# Swapping side chains on a nanobody against Rpabc3

The target is subunit Rpabc3 of DNA-directed RNA polymerases I, II and III from Dictyostelium discoideum.

Target sequence: MTSILFEDTFEVKEIDPDGKKFDRVSRFVCYSENYEMDLQIDIATHIYPLGHERFKMVLASSLNLDGSSDNSGSYDTNKPSLADKYDYVMYGKIFKYQKENSSSKVSVFASFGGLLVLLQGDPRYLPGIELDARIYLLIKKA

Starting nanobody, numbered sequentially along its chain: QLQLVESGGGLVQAGGSMRLSCAASGTIYSHTLGWHRQAPGKQRELVARIGFSWTDYDDSVKGRFTISRDNTKNTVYLQMNSLKVEDTAVYYCAAELLWPGDFPESIEYWGQGTQVTVSS

Predicted complex (target, then binder):
């Protein structure tokens, strides 16, 4: 049993391509390095500054290193956790999972406290990602 | 308001090649782009789609058609090789913006179409 549902390195290609709407949040358009996965992600840039650079992103069902479940959306700082290895951690929910007819690709929409994430690509690389799943999103500079 | 204009269609002999172009009136970095076609008496069907890092093709065109995009020119292309009479259709360029603004609500943009006729 593993808590990591998806992992790749992304490169930021565009920042706010449709114009900046909020002073403290930017939308990043990112291309994946390994799994041909497209990412659009809102990041609170006053907390986690990000430019045209590479970062590693992980989606996980639990922060526990032994793979055990955690559905509280919190973690115990007294135990070793997946979050110790990353710079920026969000907890959220998959609220839309969409597959077009005759397409081999899916679009996965998640919200992390109102910050939106779109991941689009081959669902074979997204086992355990399903509608209404609660997930952690973890980022570190690459 | 993104506008899409197709070009490059026309008459071609079976076995021939043709390249369709689709010019967008604005940036396409945030869009999934594609080509659809509609043969006489048939429903519009997907031909090819292109994301940022991936492409996807209908089985009927795999190995014969290639979709590509040039984001700096705001243009998407469809290279069609080894054309068959059954490829005869109006070809439409499409762009999909999956989360415009504050809501993850898709918006689809369509061109007017370009006729491709493959004669035997």
């Amino acid at each position: 049993m593993t808590s990591i549902l998806f992992e790749d390195t992304f490169e930021v290609k565009e920042i706010d391509p449709d114009g900046k709407k909020f002073d403290r949040v930017s939308r990043f358009v990112c291309y994946s390095e390994n799994y041909e996965m497209d990412l659009q992600i809102d990041i609170a840039t006053h907390i986690y500054p990000l430019g045209h650079e590479r970062f590693k992103m992980v989606l996980a069902s639990s922060l526990n290193l032994d793979g055990s479940s955690d559905n509280s959306g919190s973690y115990d700082t007294n135990k070793p956790s997946l979050a110790d290895k990353y710079d920026y951690v969000m907890y959220g929910k998959i609220f839309k999972y969409q597959k077009e007819n005759s397409s081999s690709k899916v679009s996965v929409f998640a919200s992390f406290g109102g910050l939106l994430v779109l991941l689009q690509g081959d669902p074979r690389y997204l086992p355990g990602i399903e509608l209404d799943a609660r997930i952690y999103l973890l980022i570190k500079k690459a | 308001q993104l506008q899409l204009v197709e070009s490059g269609g026309g008459l071609v002999q079976a076995g021939g090649s043709m390249r369709l172009s689709c010019a967008a009136s604005g940036t396409i970095y945030s869009h999934t782009l594609g080509w659809h076609r509609q043969a006489p008496g048939k429903q519009r069907e997907l031909v090819a789609r292109i994301g940022f890092s991936w492409t996807d093709y209908d089985d009927s065109v795999k190995g014969r058609f290639t979709i590509s995009r040039d984001n700096t020119k705001n243009t998407v292309y469809l290279q069609m090789n080894s054309l068959k009479v059954e490829d005869t259709a109006v070809y439409y360029c499409a762009a999909e913006l999956l989360w415009p603004g504050d809501f993850p609500e898709s918006i689809e943009y369509w061109g007017q179409g370009t006729q491709v006729t493959v004669s035997s």

Every structure and outcome here comes from comparing computer predictions, not from measurement.

## 1. Positions 32, 53 and 96

The first variant changes the binder's threonine 32 to asparagine, serine 53 to valine and glutamate 96 to asparagine. Computed binding goes down, so the starting design remains the running best.

Asn32 keeps a hydrogen bond to the target's Gln120, and Asn96 removes a negative charge near its Glu100. Val53 retains a backbone hydrogen bond to target Asp38 but cannot replace serine's side-chain bond. No swap can be blamed individually.

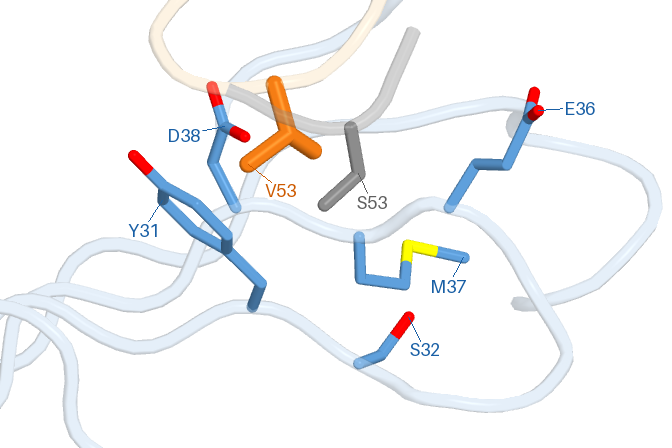
Serine 53 to valine, with the old side chain gray, the new one orange, and target Tyr31, Ser32, Glu36, Met37 and Asp38 blue. The close-ups each come from a single predicted structure, whose polar contacts are dashed; some don't hold up in repeat predictions, and the text doesn't count them.

## 2. Position 99

Swapping tryptophan 99 to leucine, in the binder's CDR3 loop, sends computed binding sharply down, and the variant is dropped.

Trp99 lies against target Arg27, Gln40, Asp42 and the hydrophobic stretch from Leu116 to Leu118. With leucine, the binder has no reliable placement, suggesting that this design depends on the broad ring.

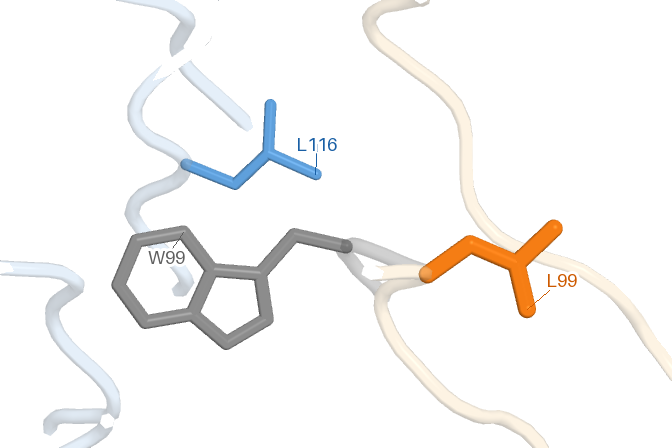
Tryptophan 99 to leucine near target Leu116, with the old binder overlaid on the new pose.

## 3. Positions 52, 53 and 101

This variant combines phenylalanine 52 to leucine, serine 53 to alanine and glycine 101 to arginine. Computed binding goes up, making it the running best.

In CDR2, the smaller Leu52 and Ala53 preserve the backbone hydrogen bonds to target Asp38. Arg101 gives up glycine's backbone bond to target Arg27 and sits near that like charge, but forms a salt bridge with target Asp42. The bridge may help, though the swaps' effects cannot be separated.

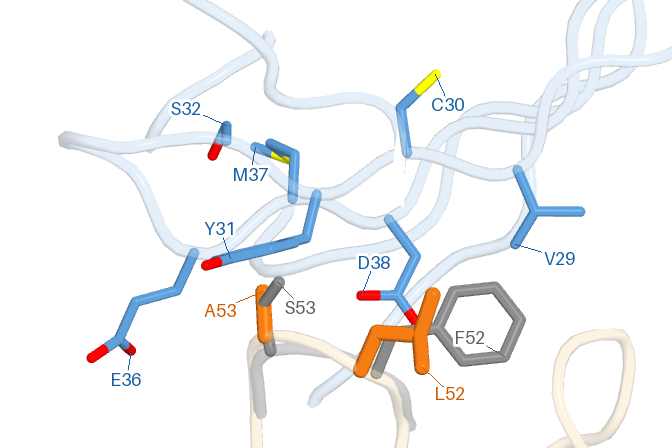
Serine 53 to alanine and phenylalanine 52 to leucine beside target Val29, Tyr31, Glu36, Met37 and Asp38.

## 4. Position 32

With threonine 32 to tyrosine, computed binding falls steeply, so threonine stays.

This CDR1 residue hydrogen-bonds to target Gln120, and the variant yields no trustworthy complex. The aromatic ring is probably too bulky for the space.

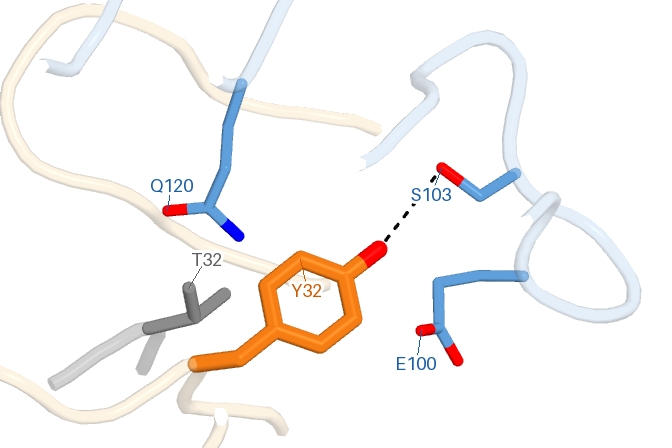
Threonine 32 to tyrosine among target Glu100, Ser103 and Gln120.

## 5. Position 55

Changing threonine 55 to serine leaves computed binding about level, and the running best stands.

Either residue only grazes target Lys105, so threonine's extra methyl group seems to matter little. Nearby, the hydrogen bond to target Gln120 passes from the binder's Thr32 to its Trp54.

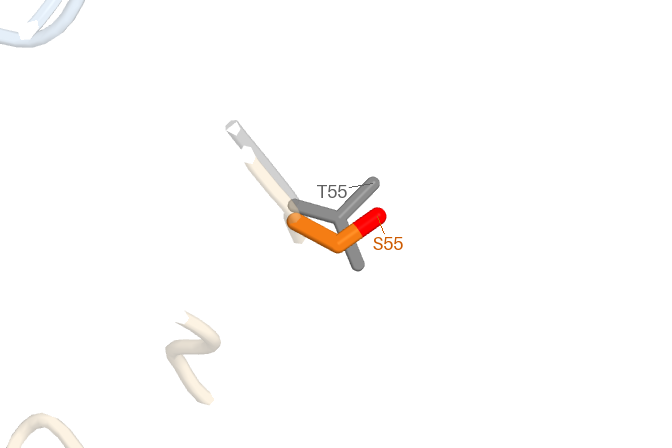
Threonine 55 to serine, with no target residue close enough to draw.

## 6. Position 103

Computed binding edges up when the swap is phenylalanine 103 to serine, and this variant becomes the running best.

Neither side chain makes lasting contact with the target, so the contacts do not explain the slight gain.

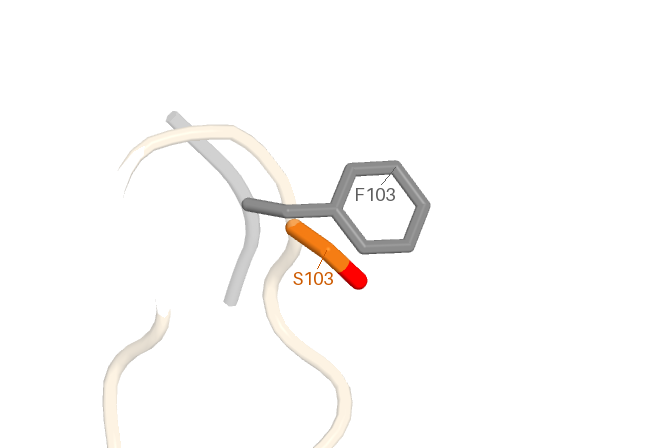
Phenylalanine 103 to serine, with no target residue within drawing range.

## 7. Positions 53, 54 and 99

Next come alanine 53 to lysine, tryptophan 54 to glutamine and tryptophan 99 to histidine. Together they take computed binding far down, and none is kept.

In the running best, Ala53 rests on target Glu36 and Met37, Trp54 hydrogen-bonds to target Asp38 and Gln120, and Trp99 covers the hydrophobic stretch. The variant cannot be placed with confidence, perhaps because CDR2 and CDR3 are disturbed at once.

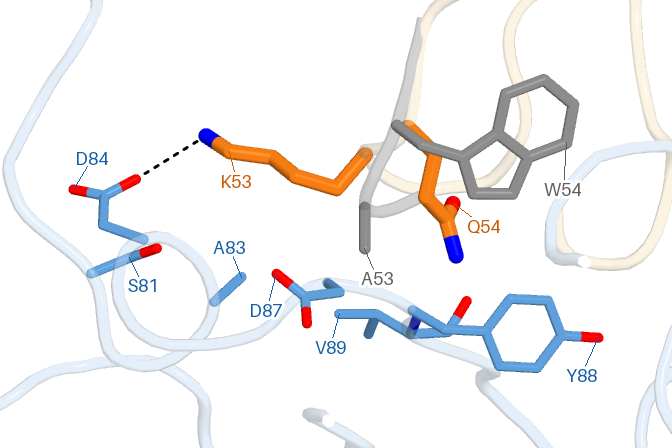
Alanine 53 to lysine and tryptophan 54 to glutamine near target Asp84, Asp87 and Tyr88, with the old binder overlaid on the new pose.

## 8. Positions 30, 56 and 102

The swaps are serine 30 to glutamine, aspartate 56 to threonine and aspartate 102 to tyrosine. Computed binding drops a long way, leaving the running best unchanged.

Gln30 trades a hydrogen bond to target Asp18 for one to Gln40, and Tyr102 gains one to target Lys21. Thr56 touches target Lys105 but loses aspartate's hydrogen bonds to target Ser104. That loss is a plausible cause, though it is not tested alone.

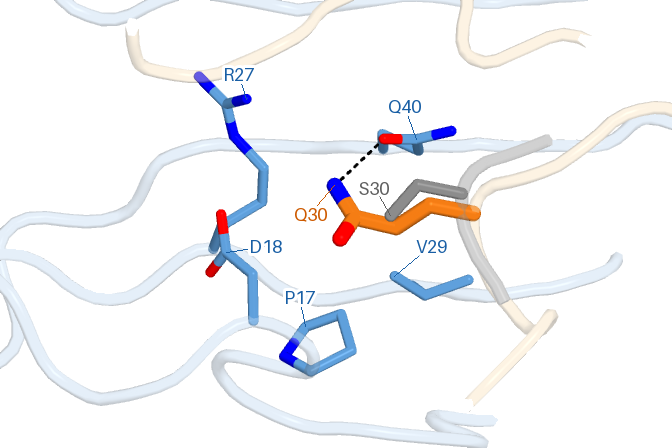
Serine 30 to glutamine with target Pro17, Asp18, Arg27, Val29 and Gln40.

## 9. Position 101

Reversing a charge, arginine 101 to aspartate, pushes computed binding far down. Arginine is retained.

In the running best, Arg101 leans on target Lys21. Asp101 adds a salt bridge to that lysine and a backbone hydrogen bond to target Arg27, so its own contacts do not account for the drop. Acidic target residues nearby, such as Asp18, may disfavor another negative charge.

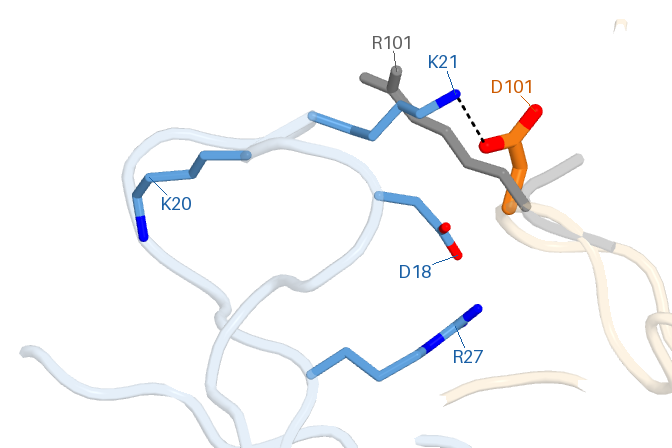
Arginine 101 to aspartate among target Asp18, Lys20, Lys21 and Arg27.

## 10. Position 54

Tryptophan 54 to glutamine now appears alone. Computed binding goes down heavily, and the swap is discarded.

Trp54 hydrogen-bonds to target Asp38 and Gln120 while lying against Lys105 and Gln120. Glutamine can also donate hydrogen bonds, yet gives no dependable pose, which suggests that the large, flat ring matters too.

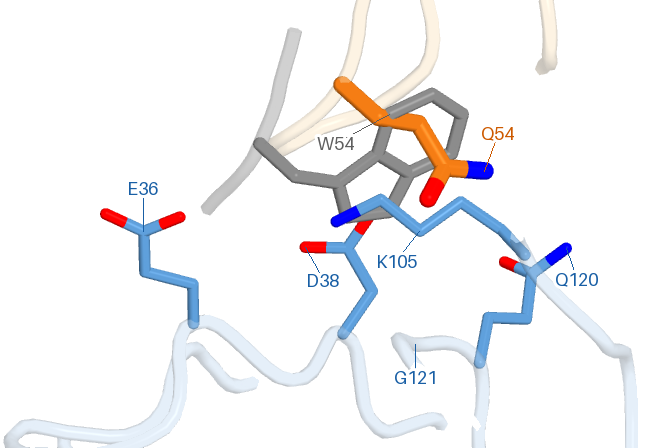
Tryptophan 54 to glutamine beside target Glu36, Asp38, Lys105 and Gln120.

## 11. Position 99

Tryptophan 99 to leucine returns, this time on the current running best. Computed binding goes up strongly, and the swap is carried forward.

Leu99 keeps contact with target Arg27, Leu116 and Leu118, exchanges Val117 for Phe109, and adds a backbone hydrogen bond to Arg27. The compact side chain may let the loop settle closer.

The same swap cost a great deal in variant 2. Since then, binder positions 52, 53, 101 and 103 have changed, so leucine's value apparently depends on one or more of them.

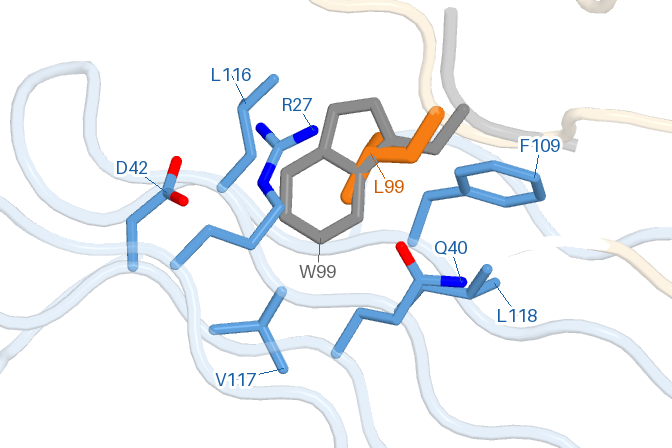
Tryptophan 99 to leucine with target Arg27, Phe109, Leu116, Val117 and Leu118.

## 12. Position 98

Turning leucine 98 to proline lowers computed binding, so leucine remains.

Proline still touches target Phe109 and Leu118 but no longer reaches Gln120, which also loses its hydrogen bond from binder Thr32. Shorter reach or a more constrained backbone could be responsible.

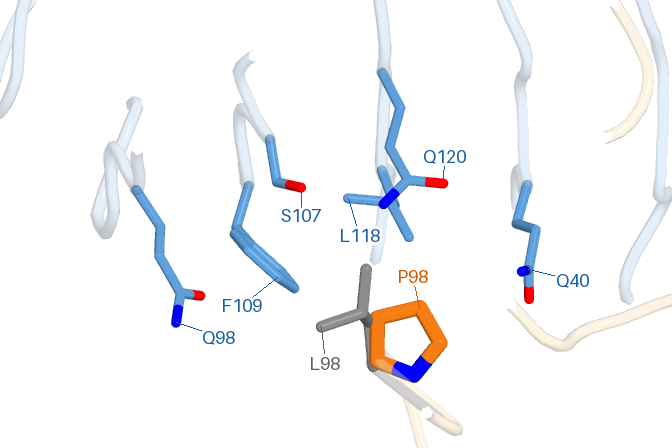
Leucine 98 to proline near target Phe109, Leu118 and Gln120.

## 13. Position 53

After alanine 53 to arginine, computed binding goes down, and the running best keeps alanine.

Arginine preserves alanine's contacts with target Tyr31, Glu36 and Asp38, adding contact with Met37 and a hydrogen bond to the backbone of Ser32. These gains leave the decline unexplained, though confining a long, charged side chain may cost more than it returns.

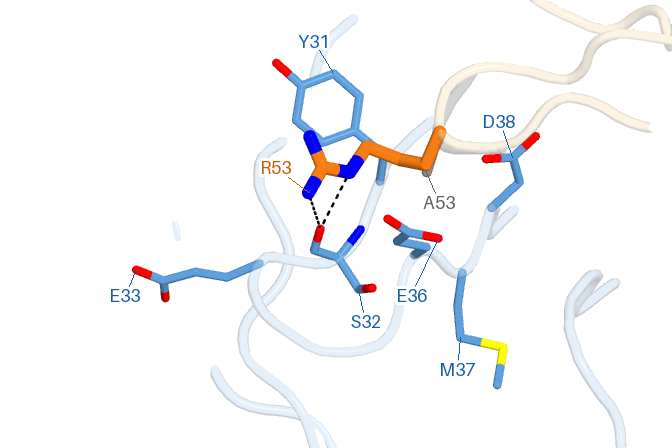
Alanine 53 to arginine beside target Tyr31, Ser32, Glu36, Met37 and Asp38.

## 14. Positions 54, 56 and 104

This variant carries tryptophan 54 to lysine, aspartate 56 to serine and proline 104 to glutamate. Computed binding plunges, and all are set aside.

Beforehand, binder Pro104 has no stable target contact, whereas Trp54 bonds to target Asp38 and Asp56 to target Ser103 and Ser104. Afterward, no reliable complex emerges. Losing the tryptophan might be enough, judging by variant 10, but the other swaps may contribute.

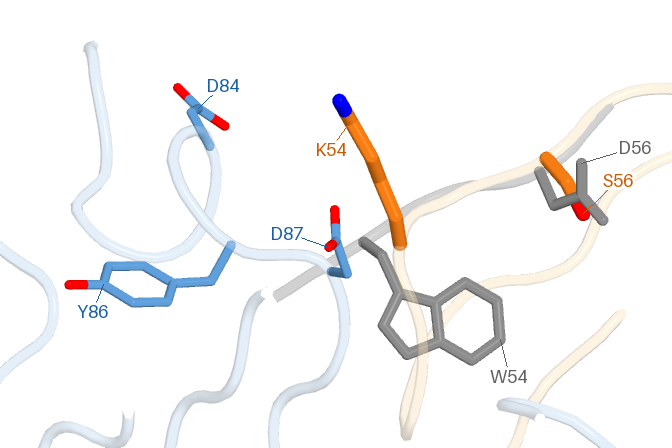
Tryptophan 54 to lysine and aspartate 56 to serine near target Asp84, Tyr86 and Asp87, with the old binder overlaid on the new pose.

## 15. Position 100

Swapping proline 100 to threonine brings computed binding down, so proline stays.

Pro100 only brushes target Arg27. Thr100 makes a backbone hydrogen bond to it, but binder Leu99 loses its own, and Arg101 loses a salt bridge to target Asp16. Proline may serve mainly to hold its neighbors in position.

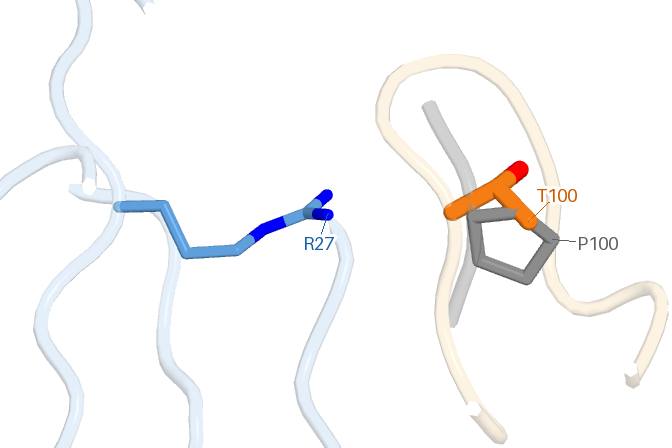
Proline 100 to threonine next to target Arg27.

## What this target wants from a binder

The overall best is variant 11, whose predicted binding is far above the start's. It carries phenylalanine 52 to leucine, serine 53 to alanine, tryptophan 99 to leucine, glycine 101 to arginine and phenylalanine 103 to serine.

Final sequence: QLQLVESGGGLVQAGGSMRLSCAASGTIYSHTLGWHRQAPGKQRELVARIGLAWTDYDDSVKGRFTISRDNTKNTVYLQMNSLKVEDTAVYYCAAELLLPRDSPESIEYWGQGTQVTVSS

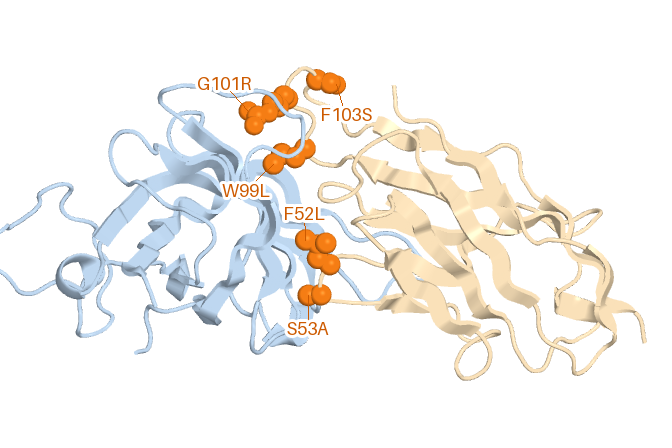
The whole final complex, with the target pale blue, the binder pale orange and side chains that differ from the start as orange spheres.

In CDR3, the predictions favor leucines at 98 and 99 against the target's hydrophobic patch around Phe109 and Leu118, although Leu99 is favored only with the earlier swaps in place. They also favor proline at 100 and positively charged arginine at 101, which ends up pairing with target Asp16 and Asp18.

In CDR2, they favor leucine at 52 and a small residue at 53, both with backbones bonded to target Asp38, followed by tryptophan's large ring at 54. Asp56 appears worth keeping for its hydrogen bonds to target Ser103 and Ser104. In CDR1, small, polar Thr32 suits the spot beside target Gln120.

The predictions argue against tyrosine at binder position 32, arginine at 53, replacing Trp54, proline at 98, threonine at 100 and a negative charge at 101.